The target was a bacterial protein N-acetyltransferase of the RimJ/RimL family.

Target sequence: MQVPVLTTERLELVSLSKDFLAASLAGERARAEQLGGFELPREWPGTHAPLLRMRLEDLEGDASLQPWLLRALVRPGAGRLMVGYVNFHGAPDERGAVELGYEVFPEHRRQGYAWETVRAVMAWAQREHGIRHFVASVSPGNAPSLAMVRKLGFTRTGSRWDEVDGEELVFEHVTG

Starting nanobody, numbered sequentially along the chain: EVQLVESGGGLVQAGGSLRLSCVASGIDSIPDLMAWYRQPPGNERDWVATIFTDSTVYADSVKGRFTVSRDNAKNTLYLQMNSLEPEDTATYYCWDYDNDIWGQGTLVTVSS

Computed backbone of the complex, before any changes:
Amino acid sequence: MQVPVLTTERLELVSLSKDFLAASLAGERARAEQLGGFELPREWPGTHAPLLRMRLEDLEGDASLQPWLLRALVRPGAGRLMVGYVNFHGAPDERGAVELGYEVFPEHRRQGYAWETVRAVMAWAQREHGIRHFVASVSPGNAPSLAMVRKLGFTRTGSRWDEVDGEELVFEHVTG
Amino acid sequence: EVQLVESGGGLVQAGGSLRLSCVASGIDSIPDLMAWYRQPPGNERDWVATIFTDSTVYADSVKGRFTVSRDNAKNTLYLQMNSLEPEDTATYYCWDYDNDIWGQGTLVTVSS
Repeated sequence: MQVPVLTTERLELVSLSKDFLAASLAGERARAEQLGGFELPREWPGTHAPLLRMRLEDLEGDASLQPWLLRALVRPGAGRLMVGYVNFHGAPDERGAVELGYEVFPEHRRQGYAWETVRAVMAWAQREHGIRHFVASVSPGNAPSLAMVRKLGFTRTGSRWDEVDGEELVFEHVTG
Repeated sequence: EVQLVESGGGLVQAGGSLRLSCVASGIDSIPDLMAWYRQPPGNERDWVATIFTDSTVYADSVKGRFTVSRDNAKNTLYLQMNSLEPEDTATYYCWDYDNDIWGQGTLVTVSS
């Protein structure tokens, strides 16, 4: 099963396979780099191990989810270095909505990568799957992400409490 | 033009209190979603608290000591800081979500 790479002005968004996630969690760095075709950050998976486990479990349950799940942000002209990741939290829910999440690693921030990435995955979801309804949950302390969802046209629709993450602001965007 | 101006900073001894103000101008009412941040000397800007609709959320380091409030008649957001510690020394900024603007900051120095 092959999930096509998405491209932006400066990035390739490379889908992370079940084998890639397993190799990463097992500490098999060279194998993970071979499977992904890009260079991992020094601290991989590091603090992302819980996320990788969750996505691996999702794929073990349903391999068809892979297009919706994790993609590495890869800079092709810089030794193909992974600079972050993006994912939807799953396939569309009963409302036909998808919830997105992303991170640009600290040393690569403030270059517009998050903006390029989110626009690209939203365009992909609209083009390939007819998605019109997007959700983002953003920590109240994450001003850059709050500013970005505002610029993307998201509207604040509420908040929710999560025992792990605490209070998060919920934003939604419905395209025509 | 929407502008935010912070004030109320100064020198205070550890254990003391200060009340910061963030006055919004160029709008009829203070925005619904606003935040306080701080930048310790030589460090990056850290989140302090966010106020929105029905809730205020605080960073763990200030929870129980700092309180955010607003006065809509004065277009002002407040940060009440109690039980101040030297680690609270920073330039404090307010941020407006709707306009994506920052104030110029007000310096708080907590001496031991």

All structures and effects on binding here were computational predictions, not measurements.

The first step was Ser55→Gly in the binder's CDR2, and predicted affinity rose. The serine had only grazed target Glu167, and glycine made no steady contact. Next door, however, binder Asp54 gained a salt bridge with target Arg156, so glycine's flexible backbone may have let the loop settle differently. This design became the parent, the best so far and the basis for further edits.

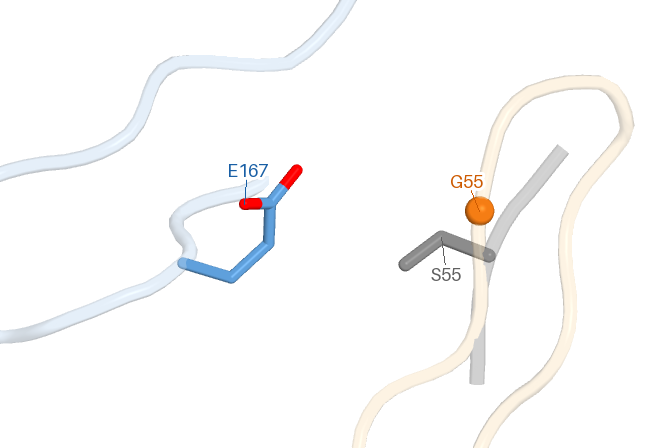
Ser55→Gly near target Glu167, with the old side chain gray, the new one orange and target residues blue. In every panel, a dashed line is a polar contact in that particular model; some don't hold up in repeat predictions, and the text doesn't count them.

With Phe52→Trp + Tyr97→Met + Asp98→Glu, predicted affinity fell sharply. In the parent, Phe52 had rested on target Arg156, Ser159 and Leu169, while in CDR3 Tyr97 lay against target Leu146, Arg150 and Phe171, and Asp98 brushed Arg150. The variant could not be placed reliably on the target, leaving no new contacts to interpret.

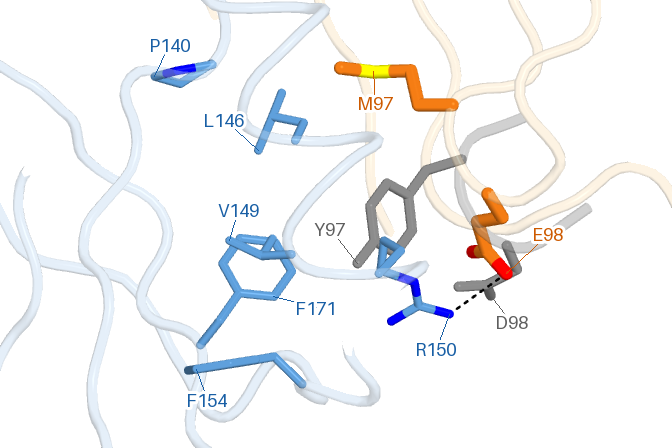
Tyr97→Met + Asp98→Glu, with target residues including Leu146, Arg150 and Phe171.

Ile30→Leu + Phe52→Trp + Tyr97→Leu was predicted to bind better, in a shifted pose. The larger ring of Trp52 met target Pro140, Glu167 and Leu169, and Leu97 settled on Ala143, Leu146 and Ala147 of the target's helix, a nonpolar surface suited to an aliphatic side chain. Position 30, in CDR1, made no steady contact either way. No single edit could be credited, and all three entered the new parent.

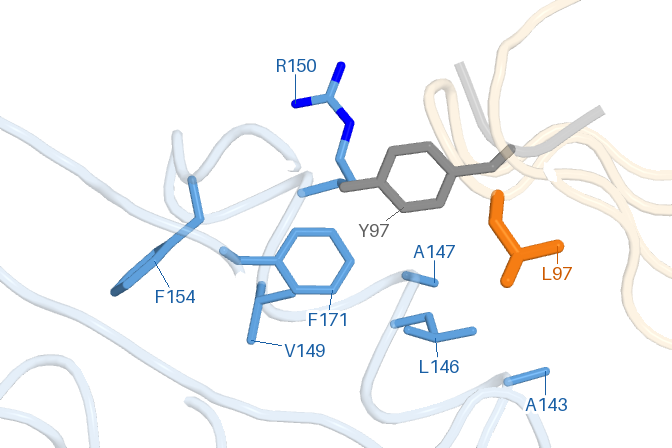
Tyr97→Leu, with target residues including Ala143, Leu146 and Ala147.

Ser29→Glu left predicted affinity essentially unchanged. Neither side chain at this CDR1 position held on to the target, so the added charge apparently had no partner. The parent was kept.

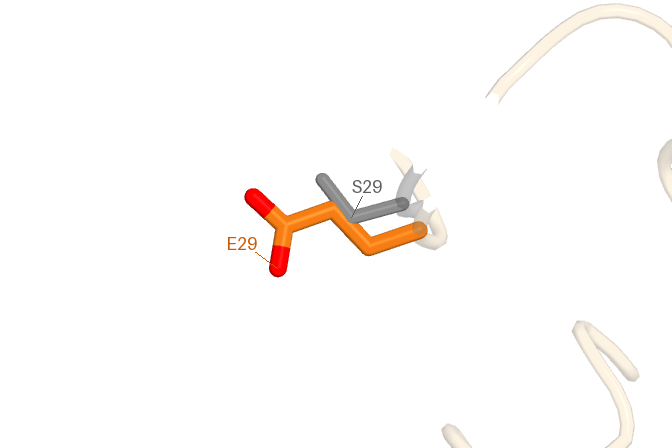
Ser29→Glu, with no target residue close enough to be drawn.

Next came Asp98→Glu alone, and predicted affinity decreased steeply. In this parent, Asp98 lay against target Arg150 and formed a salt bridge with it. Glutamate carried the same charge but hardly reached the arginine, suggesting that its extra methylene misplaced the carboxylate. This edit might also have accounted for the collapse in the second step.

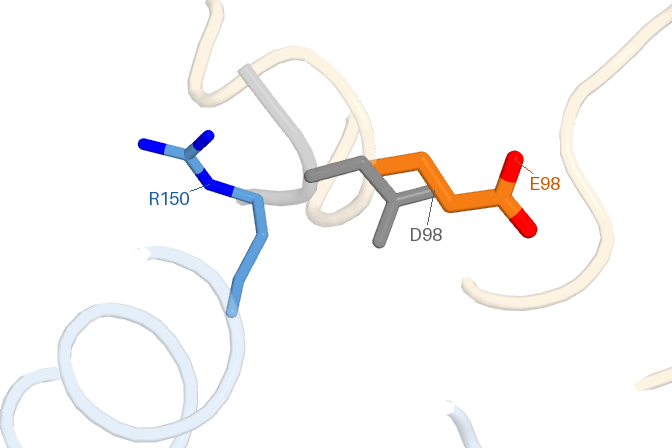
Asp98→Glu beside target Arg150.

Leu97→Met + Asn99→Tyr was expected to be a stronger binder. Met97 traded the helix's two alanines for target Arg150 and Phe171 while keeping Leu146, plausibly because a long, flexible chain could follow that surface. In the binder's framework, Tyr37 gained hydrogen bonds to the backbone of target Gly141 and Ala143, and Trp47 regained target Pro140. Neither residue at position 99 made steady contact, though an indirect contribution remained possible. Both edits were carried into the new parent.

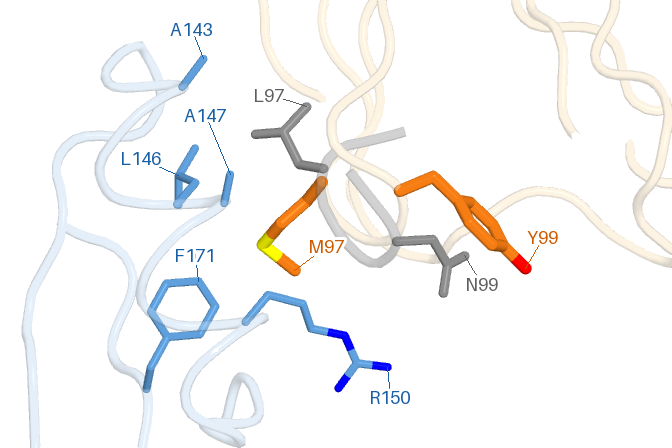
Leu97→Met + Asn99→Tyr, with target Ala143, Leu146, Ala147, Arg150 and Phe171.

For Asp32→Asn + Asp54→His + Met97→Phe, predicted affinity was much lower. Both aspartates had formed salt bridges with target Arg156, and both bridges disappeared, as did the one between binder Asp98 and target Arg150. Phe97 kept methionine's contacts and added target Val149 and a hydrogen bond from its own backbone to Arg150. The lost charge pairing may have outweighed those gains, but the edits were not separated.

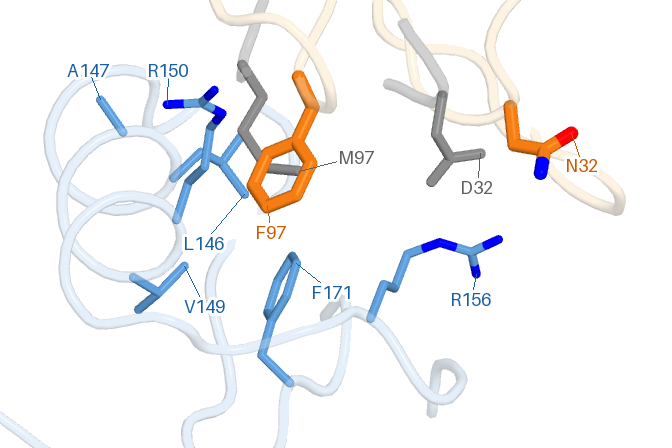
Met97→Phe + Asp32→Asn, with target residues including Val149, Arg150 and Arg156.

Leu33→Asn + Thr53→Glu was predicted to bind far worse. Binder Leu33 had lightly touched target Leu146, Leu169 and Phe171, whereas asparagine only skimmed Arg150. Thr53 had grazed target Arg156, but glutamate found no steady partner despite its complementary charge. Binder Asp32 also lost its bridge to Arg156. A polar group beside the hydrophobic patch, or another acid crowding the aspartates, could have been responsible.

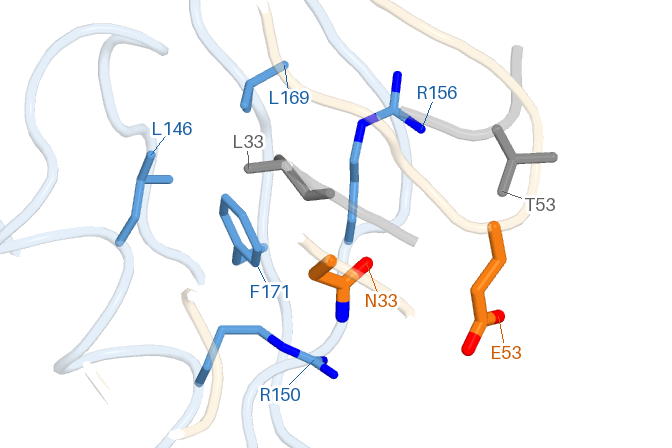
Leu33→Asn + Thr53→Glu, with target Leu146, Arg150, Arg156, Leu169 and Phe171.

Predicted affinity decreased with Trp52→Tyr + Gly55→Ser + Met97→Ser. Tyr52 hydrogen-bonded to the backbone of target Arg156 but gave up Leu169, and Ser55 made no steady contact. The short Ser97 barely reached the target's helix. Binder Leu33 moved onto the three residues methionine had covered, while Asp32 and Asp54 both lost their bridges to target Arg156.

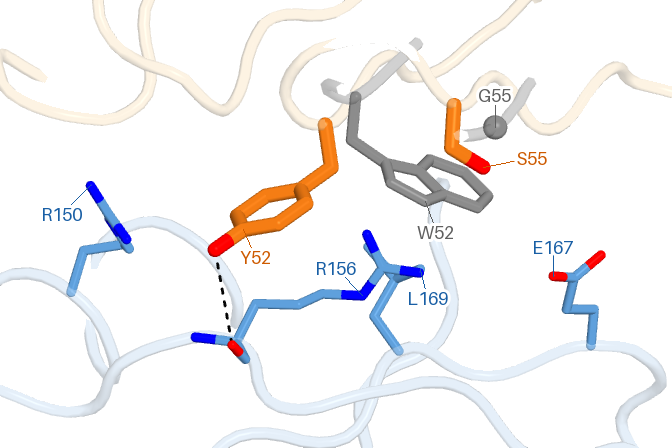
Trp52→Tyr + Gly55→Ser, with target Arg150, Arg156, Glu167 and Leu169.

Trp52→Tyr by itself gave about the same predicted affinity as the parent. Tyrosine lay against target Arg156 and Leu169 just as tryptophan had, so either ring seemed able to cover this part of the sheet. That pointed to the serines in the preceding loss. The parent retained Trp52.

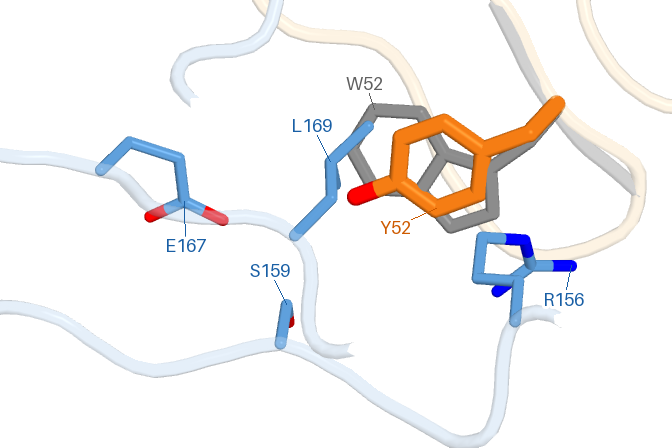
Trp52→Tyr, with target Arg156, Ser159, Glu167 and Leu169.

Leu30→Ile + Trp52→Phe + Met97→Tyr, which restored three starting residues, was expected to be a much weaker binder. The contacts did not explain this. Position 30 stayed off the target, Phe52 kept target Arg156 and Leu169 and added Ser159, and Tyr97 kept methionine's partners while hydrogen-bonding to the backbone of target Arg150 and Phe154. More contacts did not guarantee a better prediction.

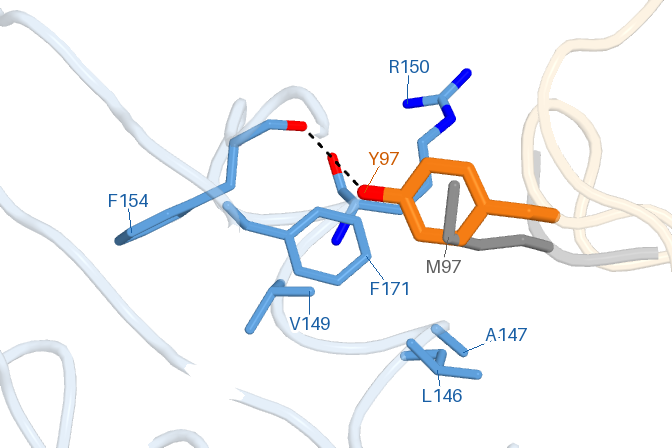
Met97→Tyr, with target residues including Leu146, Arg150, Phe154 and Phe171.

When Met97→Ser was tried alone, predicted affinity fell. Methionine's packing against target Leu146, Arg150 and Phe171 gave way to faint contact with Ala147 and Arg150. Binder Leu33 picked up target Leu146 and Leu169, evidently without compensating. Serine was probably too small and polar to cover the patch.

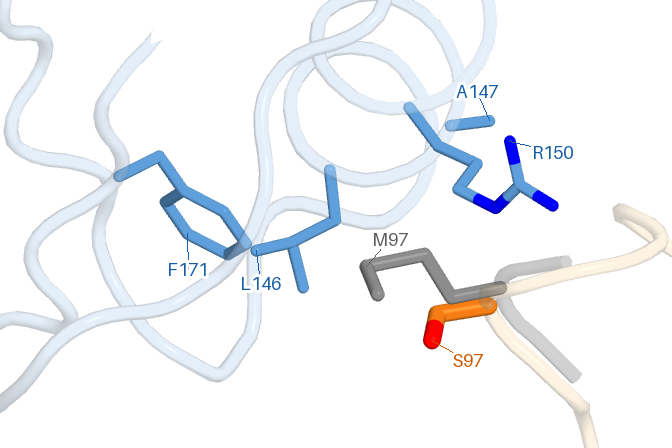
Met97→Ser, with target Leu146, Ala147, Arg150 and Phe171.

Thr50→Asp, in CDR2, made predicted affinity far lower. Threonine had both nestled against target Pro140 and hydrogen-bonded to its backbone. The variant adopted a different pose, with Asp50 against target Ala147 and salt-bridged to Arg150. A carboxylate could not replace the hydroxyl as a donor to a backbone carbonyl, which may explain why the original arrangement was lost.

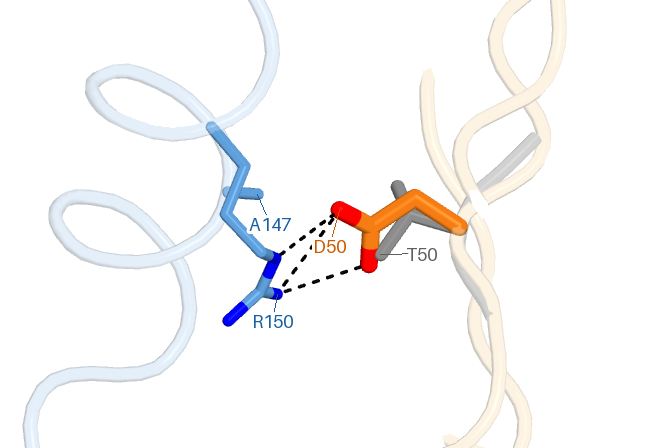
Thr50→Asp with target Ala147 and Arg150, the old binder superimposed on the new pose.

After Trp95→Met, in CDR3, predicted affinity fell a long way. Tryptophan had spanned target Ala143 and Leu146, whereas methionine kept only Ala143. Binder Tyr37 lost its packing on that alanine, and binder Trp52 and Asp54 came away from target Arg156. The broad, rigid ring seemed to brace the interface in a way that hydrophobicity alone could not.

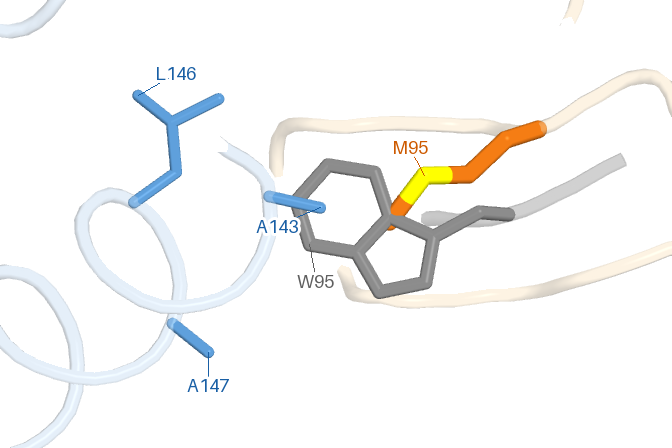
Trp95→Met, with target Ala143, Leu146 and Ala147.

Leu33→Thr + Trp52→Met + Asp98→His was predicted to bind worse. Thr33 left the hydrophobic patch and merely brushed target Arg156, while Met52 preserved tryptophan's contacts with Arg156 and Leu169. His98 lay against target Arg150 and hydrogen-bonded to it, but the salt bridge was gone. That exchange was a plausible cost, though not an isolated one.

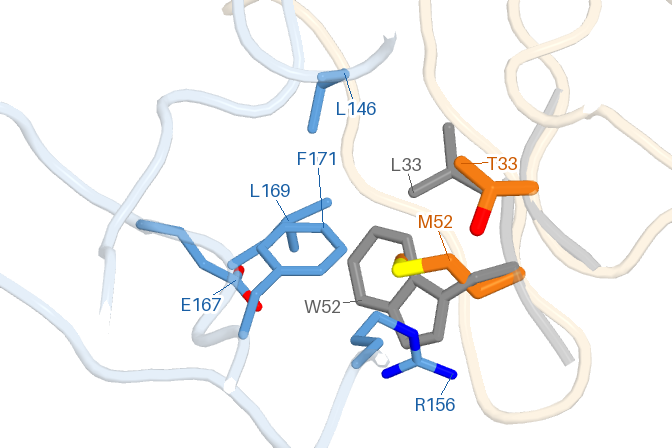
Trp52→Met + Leu33→Thr, with target residues including Leu146, Arg156 and Leu169.

Leu33→Phe + Asp100→Leu also lowered predicted affinity. Phe33 pressed more firmly on target Leu146 and Leu169 than leucine had, and Leu100 extended the aspartate's contact with target Ala147 to Arg150 and Lys151. However, binder Asp98 exchanged its salt bridge to Arg150 for a backbone hydrogen bond. Extra packing may have been a poor trade for acidic character beside these basic residues.

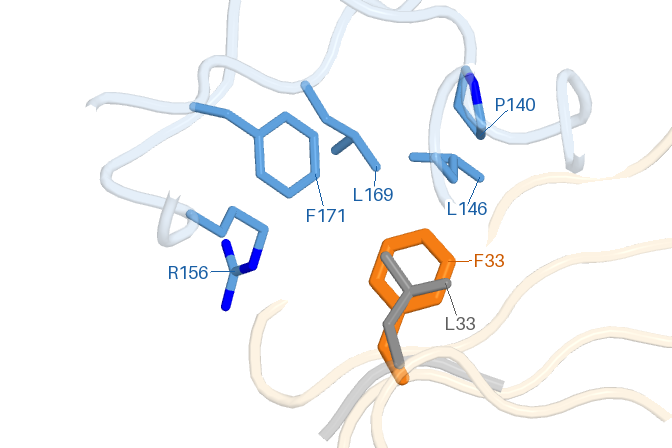
Leu33→Phe, with target residues including Leu146, Leu169 and Phe171.

With Asp54→Asn, predicted affinity held roughly steady, and the parent stayed. The salt bridge to target Arg156 vanished and asparagine made no steady contact. That bridge thus appeared dispensable, perhaps because binder Asp32 also paired with the arginine, and it was unlikely to be the whole explanation for the first step's gain.

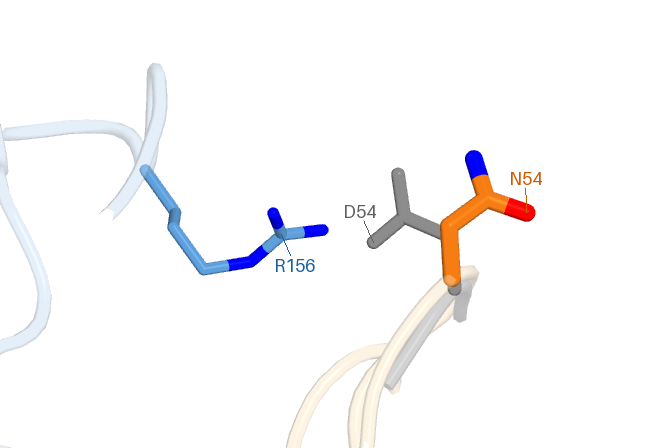
Asp54→Asn beside target Arg156.

The best design overall came from the sixth step and differed from the start by Ile30→Leu + Phe52→Trp + Ser55→Gly + Tyr97→Met + Asn99→Tyr. Its interface was modelled with confidence, and its predicted affinity was far higher than the starting nanobody's.

Final sequence: EVQLVESGGGLVQAGGSLRLSCVASGIDSLPDLMAWYRQPPGNERDWVATIWTDGTVYADSVKGRFTVSRDNAKNTLYLQMNSLEPEDTATYYCWDMDYDIWGQGTLVTVSS

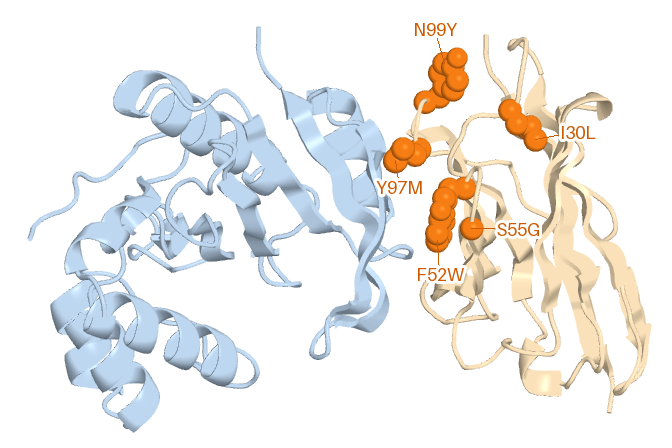
The final complex, with the target pale blue, the binder pale orange and side chains that differ from the start as orange spheres.

The predictions favored a binder that gripped the target's Pro140–Gly141 loop and covered the adjoining helix. Binder Thr50 supplied a small, uncharged hydrogen-bonding side chain at the loop, supported by Tyr37, Trp47, Val57 and Trp102, which were never edited. Position 95 needed tryptophan's broad ring over target Ala143 and Leu146. At position 97, flexible, hydrophobic methionine featured in the best design, serine fell short, and aromatic replacements fared poorly, though only in combined edits. Position 52 accepted tryptophan or tyrosine against target Arg156 and Leu169, and glycine was preferred to serine at 55.

Around that core, the predictions favored short acidic side chains facing the target's arginines, most clearly Asp98 at Arg150 and, less certainly, Asp32 at Arg156. Positions 29 and 54 tolerated the changes tried singly. The edits to avoid were lengthening Asp98, putting an acid at 50, and shrinking 95 or 97. Leu33 was best left alone too, since every design that replaced it, always alongside other edits, was predicted to bind worse.